Side-chain replacements in a minibinder against phosphoribosylglycinamide formyltransferase

The binder covers a patch of loops and neighboring helices on phosphoribosylglycinamide formyltransferase from Bacteroidales, where charged, polar and hydrophobic side chains lie close together. It is a 63-residue minibinder that meets this surface mainly with helices 1 and 3.

Target sequence: MKKIAILASGEGTNAERIIRYFSGHATVEVAVVIASRPTARVVERAHILNVPCEIIIPQDFAAGKGLEVLKSFKVDFVVLAGFLSRIPEDILHDYAHKIVNIHPSLLPKFGGKGMYGMHVHEAVLASGEHESGITIQYINEHYDQGDIIFQAKCPVLSDDTVETLAQRVHALEYTYYPQVIERLLSFPS

Starting binder: MRSSEELDFLYFKISHVILKEYKKGETKKGLRKLFYKEMEKYKPTKEEEKVFEDFLEEFLAYL

Backbone model:
Amino acid sequence: MKKIAILASGEGTNAERIIRYFSGHATVEVAVVIASRPTARVVERAHILNVPCEIIIPQDFAAGKGLEVLKSFKVDFVVLAGFLSRIPEDILHDYAHKIVNIHPSLLPKFGGKGMYGMHVHEAVLASGEHESGITIQYINEHYDQGDIIFQAKCPVLSDDTVETLAQRVHALEYTYYPQVIERLLSFPS
Amino acid sequence: MRSSEELDFLYFKISHVILKEYKKGETKKGLRKLFYKEMEKYKPTKEEEKVFEDFLEEFLAYL
């Protein structure tokens, strides 16, 4: 049984979809959700879905509480799903090559500091791009510069708003992120 | 109290303003003051203020 942790900062819609996808799964278990804020909606979602949830505010995460929780739940693999906090060196060291993230753009486009959540979609719309999408990648100390595992595209429509583009990108996330995680954990790393 | 979706959108609008000032070299102390100033424009309830304060602390740590 491979145990994953899901780290999330906000709504937790990807976290919920991942939890549901692996519910009753033969080889993969969501052992814990780590939320970066007590008021993040993902806390409620984890509770409703009967998944343990730990709330670790950024200063405690940076101070080593994150690694402590990961070890206590015997986590094998770390899944970032809308997680804004910087991954500290203790986790990067102990979980080298075992941390994945999803970014709501076709990296290397629209990555970097400030490019998270709706800010990405705003930038895509302002740029005149005709395509957007998702990138799933390994995380190292350089965030949006880790090895790319998977990308999927969607169109940008001339009448899109930030909200409509976000919804279309979310559909890609919900479809592909659980499947990609499952594939990664089906093979020895 | 506004829905979580409405609060996420307001956070997006506030963080947009804050990110612009950050890129101009504004300090974290100055960004905190600006965040509260922007938040107060929406006349948040006490419960909503708690959500925004959590957003702020994570945002400042992200920077």
């Amino acid at each position: 049984m491979k145990k994953i942790a899901i780290l999330a900062s906000g709504e937790g819609t990807n976290a919920e979809r991942i939890i549901r996808y692996f519910s009753g799964h033969a080889t993969v278990e969501v052992a814990v959700v780590i939320a970066s804020r007590p008021t993040a909606r993902v806390v409620e979602r984890a509770h409703i879905l009967n998944v343990p949830c730990e709330i670790i505010i950024p200063q405690d995460f940076a101070a080593g509480k994150g690694l402590e929780v990961l070890k206590s739940f015997k986590v094998d693999f770390v899944v970032l799903a809308g997680f804004l906090s910087r991954i500290p060196e203790d986790i990067l060291h102990d979980y080298a090559h075992k941390i994945v993230n999803i970014h709501p753009s076709l990296l290397p486009k629209f990555g970097g500091k400030g490019m998270y959540g709706m800010h990405v979609h705003e930038a895509v719309l302002a740029s005149g791009e005709h395509e957007s999408g998702i990138t799933i990648q390994y995380i190292n100390e350089h965030y949006d510069q880790g090895d790319i595992i998977f990308q999927a595209k969607c169109p940008v429509l001339s009448d899109d708003t930030v909200e409509t583009l976000a919804q279309r990108v979310h559909a890609l996330e919900y479809t592909y992120y659980p499947q990609v995680i499952e594939r990664l954990l089906s093979f020895p790393s | 109290m506004r829905s979580s979706e409405e609060l996420d959108f307001l956070y997006f609008k506030i963080s947009h303003v804050i990110l612009k000032e950050y890129k101009k070299g504004e300090t974290k102390k100055g960004l905190r003051k600006l965040f509260y100033k922007e938040m107060e424009k929406y006349k948040p309830t006490k419960e909503e203020e708690k959500v925004f304060e959590d957003f702020l602390e994570e945002f400042l740590a992200y920077l």

All structures and outcomes here come from computation, with no measured affinities behind them. Each trial is compared with the template, meaning the best design so far.

Trial 1 changes phenylalanine 9 to glutamine and leucine 63 to isoleucine. Phe9, in helix 1, rests against target Met118 and Glu163, while the backbone of terminal Leu63 hydrogen-bonds to target Lys113. Predicted affinity is essentially unchanged, and the template stays. The new residues only graze Met118 and Lys113, and binder Ser4 loses its hydrogen bond to target Arg41, so these contacts may matter little.

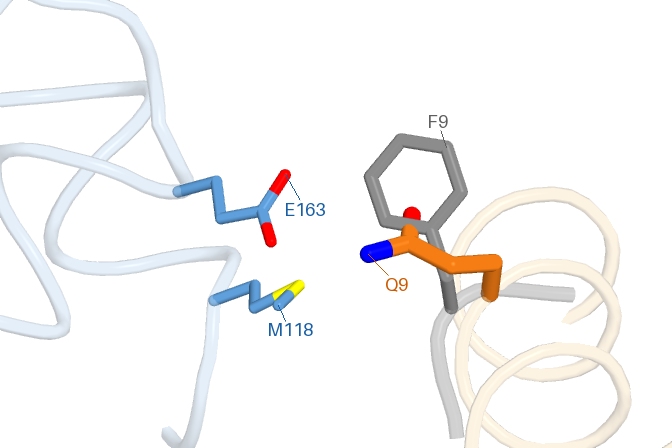
Phenylalanine 9 to glutamine near target Met118 and Glu163, with the old side chain gray, the new one orange and target residues blue. Dashes in these pictures mark polar contacts in a single prediction; some don't hold up in repeat predictions, and the text doesn't count them.

Trial 2 changes alanine 61 to valine where helix 3 touches target Pro58. The calculation disfavors it. No reliable pose emerges, though a branched side chain may be too bulky here.

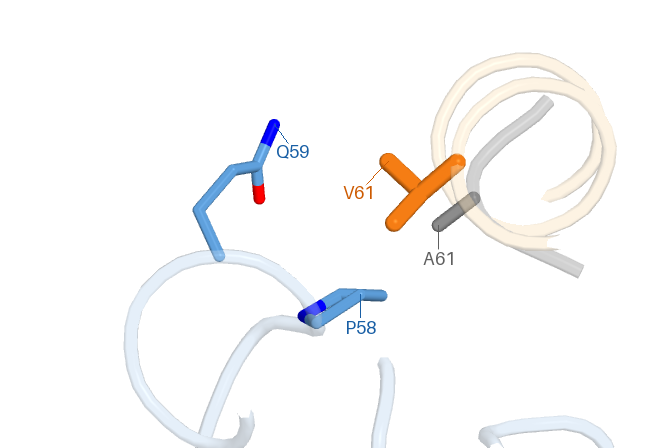
Alanine 61 to valine, beside target Pro58 and Gln59.

Trial 3 takes phenylalanine 55 to tryptophan, enlarging a helix 3 ring that lies against target Arg37. The result is a large predicted loss. The binder's placement is uncertain, so crowding by the indole is only a guess.

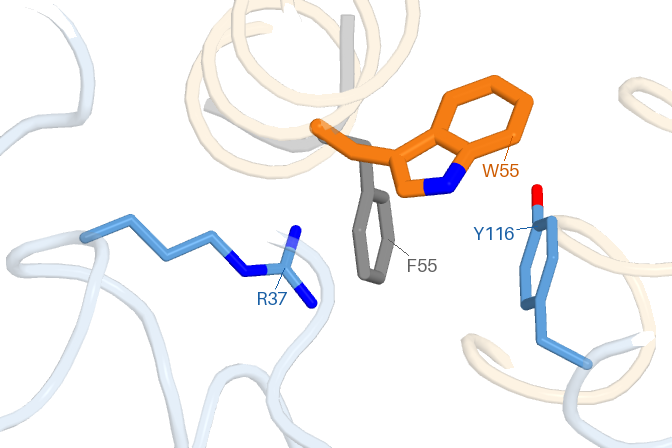
Phenylalanine 55 to tryptophan, with target Arg37 and Tyr116.

Trial 4 changes aspartate 8 to leucine, removing a helix 1 charge close to the similarly negative target Glu11. Predicted affinity decreases sharply. There is no trustworthy pose to explain why, but the position may need a polar side chain despite the apparent repulsion.

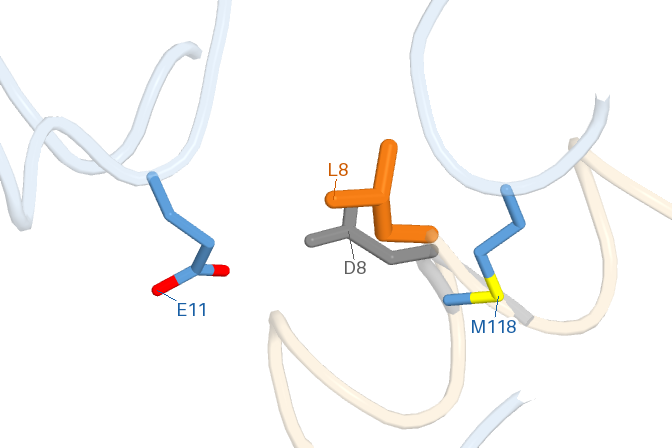
Aspartate 8 to leucine, overlaid on the template's pose near target Glu11 and Met118.

Trial 5 changes phenylalanine 12 to leucine in helix 1, where the ring contacts target Met118, His119 and Glu122. The variant is far inferior by the score. It cannot be placed reliably; perhaps leucine covers too little of this patch.

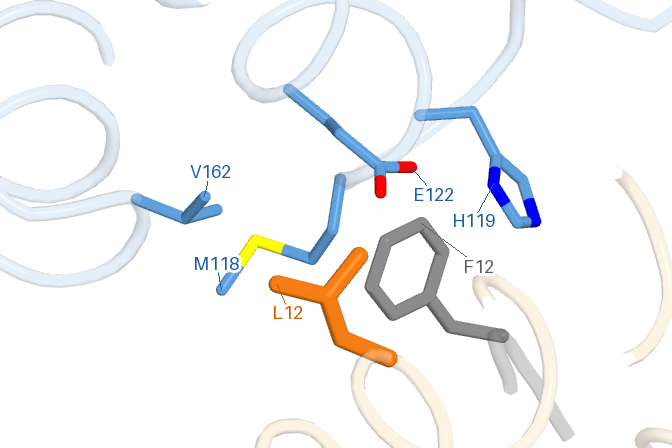
Phenylalanine 12 to leucine, among target Met118, His119, Glu122 and Val162.

Trial 6 changes glutamate 58 to methionine. This helix 3 glutamate hydrogen-bonds to target Ser9 and Ser36, forms a salt bridge with Arg37, and lies against Pro58 and Leu84. The replacement is strongly disfavored by the calculation. Its pose is unresolved, but methionine probably cannot stand in for a carboxylate with several polar partners.

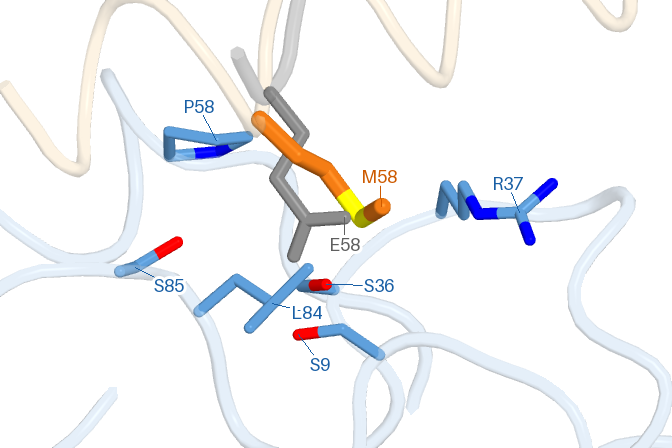
Glutamate 58 to methionine, with target Ser9, Ser36, Arg37, Pro58, Leu84 and Ser85.

Trial 7 changes tyrosine 11 to leucine in helix 1, where the tyrosine hydrogen-bonds to target Tyr116. Predicted affinity increases greatly, and this becomes the template. Leu11 only brushes target Arg37, but new hydrogen bonds join binder Ser15 to target Tyr116 and binder Glu58 to the side chain and backbone of target Ser85. Removing the ring may let both helices settle more closely.

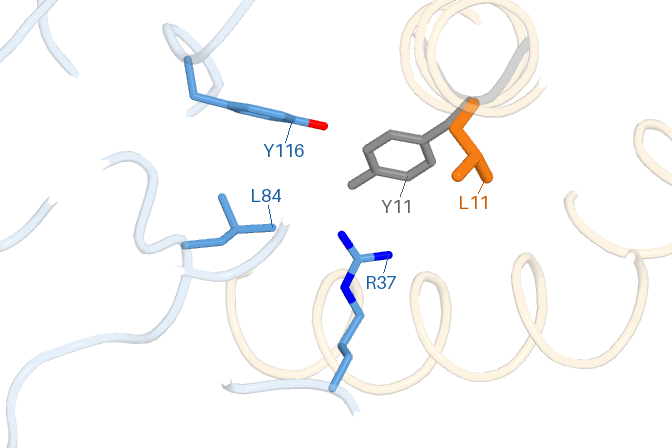
Tyrosine 11 to leucine, near target Arg37, Leu84 and Tyr116.

Trial 8 combines histidine 16 to glutamate with tyrosine 62 to threonine. His16, in helix 1, hydrogen-bonds to target Glu122. Tyr62, in helix 3, nestles against target Leu84, Lys113, Gly114 and Tyr116, with hydrogen bonds to Lys113 and Gly114. Predicted affinity is much lower. No dependable pose is available, and charge repulsion, loss of the ring's packing or both could be responsible.

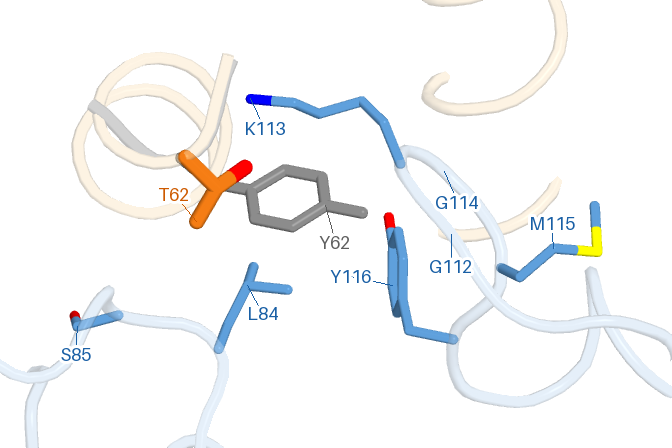
Tyrosine 62 to threonine, overlaid on the template's pose beside target Leu84, Ser85 and Gly112 through Tyr116.

Trial 9 pairs aspartate 8 to glutamate with leucine 11 to glutamate. Asp8 sits near target Glu11, and Leu11 grazes target Arg37. The pair brings a predicted gain, and both are carried forward. Binder Glu11 forms a salt bridge with Arg37, while Glu8 remains near target Glu11. Binder Ser4 now leans on target Arg41 and the binder's Glu5 backbone bonds to target Glu11, although Ser15 loses its bond to target Tyr116. The salt bridge is a plausible contributor, but neither replacement is tested alone.

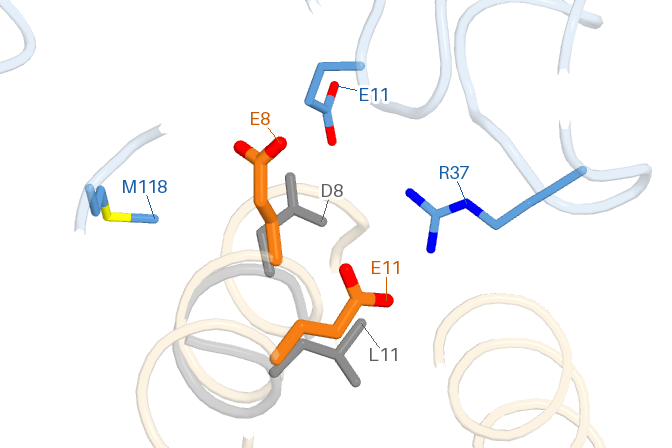
Aspartate 8 and leucine 11 to glutamate, with target Glu11, Arg37 and Met118.

Trial 10 changes histidine 16 to lysine, replacing the hydrogen-bond partner of target Glu122. The calculation favors it, so Lys16 joins the template. The lysine lies along Glu122 and forms a salt bridge, while binder Glu58 loses packing against target Arg37 but keeps their salt bridge. A full positive charge probably suits Glu122 better than a mostly neutral histidine does.

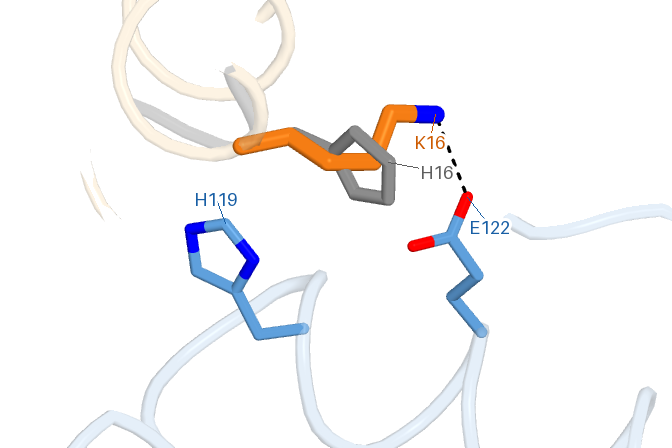
Histidine 16 to lysine, beside target His119 and Glu122.

Trial 11 changes phenylalanine 12 to tyrosine. In this template, Phe12 touches target Val162 as well as Met118, His119 and Glu122. The two designs are about level by the score, and Phe12 stays. Tyrosine keeps the Met118 and His119 packing and hydrogen-bonds to Glu122, perhaps offsetting its lost Val162 contact.

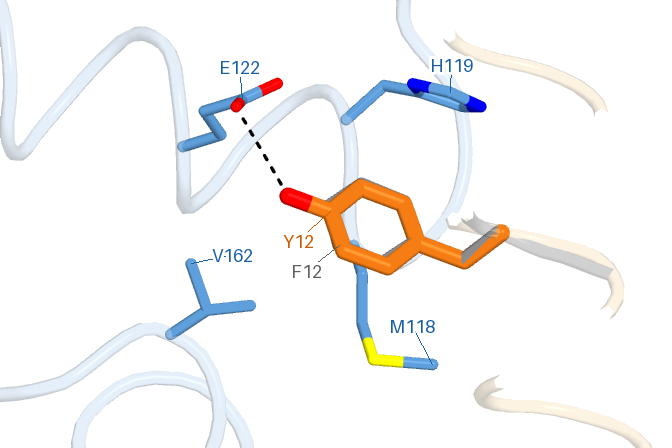
Phenylalanine 12 to tyrosine, among target Met118, His119, Glu122 and Val162.

Trial 12 takes phenylalanine 12 to threonine, removing the ring from that same patch. A large predicted loss follows. Threonine reaches only target His119. Binder Glu58 regains its Arg37 packing, but binder Ser4, Glu5 and Phe9 all lose contacts, suggesting that the ring helps seat helix 1.

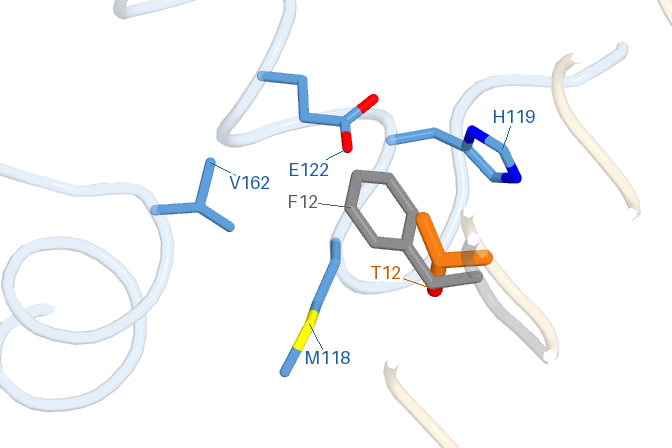
Phenylalanine 12 to threonine, with target Met118, His119, Glu122 and Val162.

Trial 13 changes phenylalanine 12 to methionine, offering the ring's partners a flexible hydrophobic chain. Predicted affinity is far lower. Methionine touches target Met118 and His119 but misses Glu122 and Val162, and binder Leu19 comes off His119. Together with the leucine result, this suggests that a broad, flat shape matters beyond hydrophobicity.

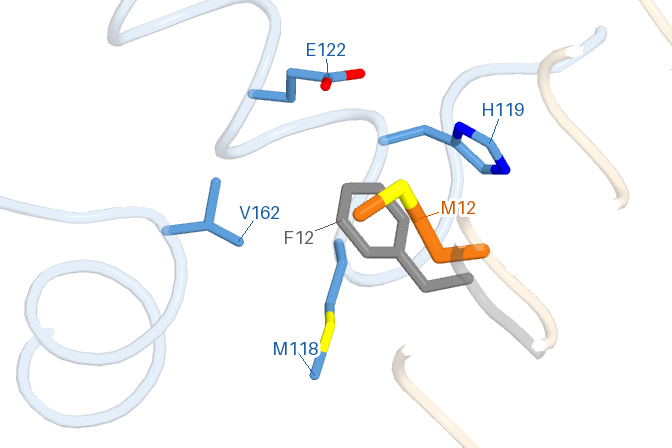
Phenylalanine 12 to methionine, near target Met118, His119, Glu122 and Val162.

Trial 14 combines glutamate 5 to lysine with phenylalanine 12 to tyrosine. Glu5, in helix 1, lies against the like-charged target Glu11 and bonds to it through the backbone, while Phe12 covers the patch around target Met118. Predicted affinity hardly moves, and the template stands. Lys5 keeps the backbone bond, and Tyr12 again bonds to target Glu122. Since tyrosine alone is also neutral, the charge reversal seems to add little.

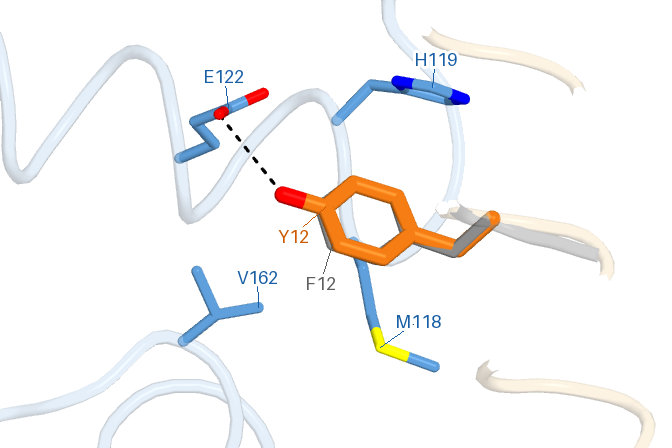
Phenylalanine 12 to tyrosine in the double variant, with target Met118, His119, Glu122 and Val162.

Trial 15 changes serine 4 to isoleucine early in helix 1, where serine hydrogen-bonds to target Glu11 and Arg41. The variant is inferior by the score. Isoleucine touches both without bonding to either. Binder Glu8 gains a bond to the backbone of target Glu11 as Glu5 loses its bond to that residue. The new contacts apparently do not make up for the missing hydroxyl.

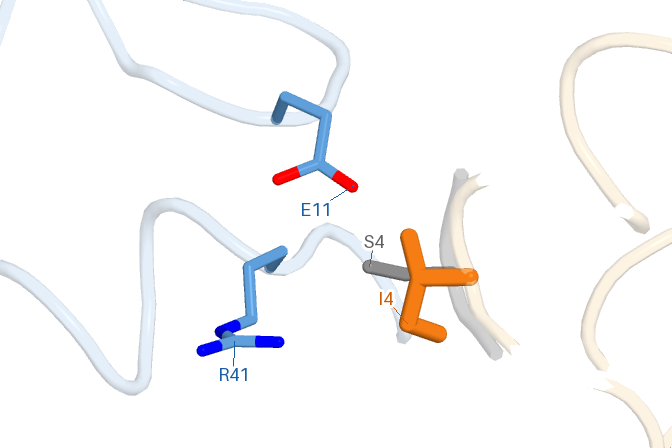
Serine 4 to isoleucine, beside target Glu11 and Arg41.

Trial 16 pairs glutamate 5 to aspartate with lysine 50 to asparagine. Glu5 contacts target Glu11, while Lys50, in helix 3, just reaches target Thr39. The calculation strongly disfavors the pair. Asp5 leaves target Glu11 and only skims Met118, Gln167 and His170, while Asn50 rests on Thr39. Binder Ser4 and Leu19 also lose packing, so helix 1 may have shifted, though neither replacement can be singled out.

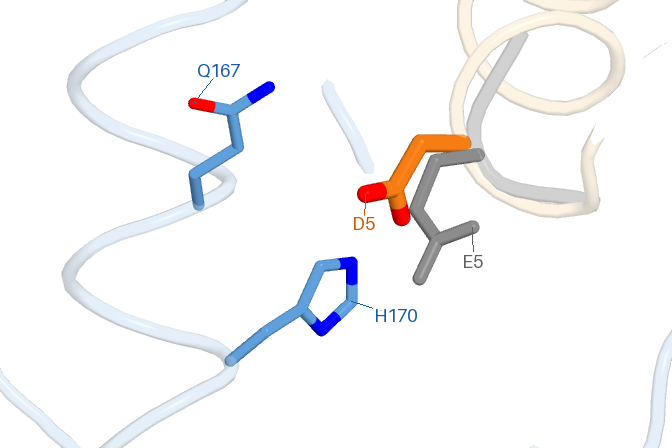
Glutamate 5 to aspartate near target Gln167 and His170, with the template overlaid on the new pose.

The best design overall comes from trial 10 and carries aspartate 8 to glutamate, tyrosine 11 to glutamate and histidine 16 to lysine. Its interface is confidently modelled, and its predicted affinity is far higher than the starting binder's.

Final binder: MRSSEELEFLEFKISKVILKEYKKGETKKGLRKLFYKEMEKYKPTKEEEKVFEDFLEEFLAYL

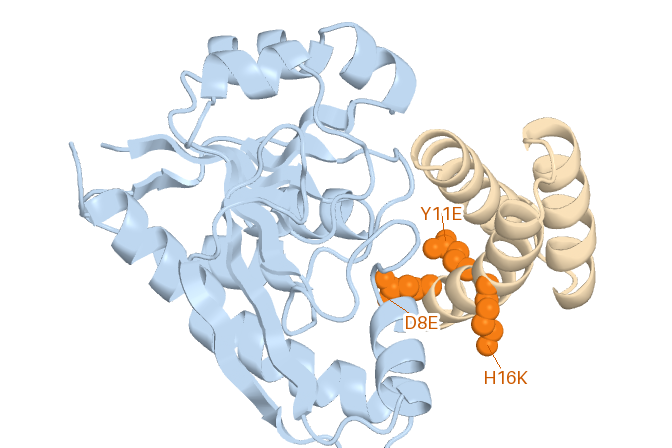
The final complex, with the target pale blue, the binder pale orange and side chains that differ from the start as orange spheres.

On helix 1, the predictions favor a small hydrogen-bonding residue at position 4, phenylalanine or tyrosine at 12 against target Met118 and His119, and lysine at 16 facing target Glu122. Position 11 fares better with leucine than tyrosine, and better again with glutamate facing target Arg37, at least alongside Glu8. On helix 3, they favor keeping a small Ala61, Phe55 against target Arg37, and the Glu58 carboxylate among the target's serines. Binder Asp54 and Tyr62 also make extensive modelled contacts, although the first is untested and the second is replaced only in a pair.

The predictions argue against the nonaromatic residues tried at binder position 12, extra bulk at 55 or 61, and hydrophobic replacements at 4, 8 or 58.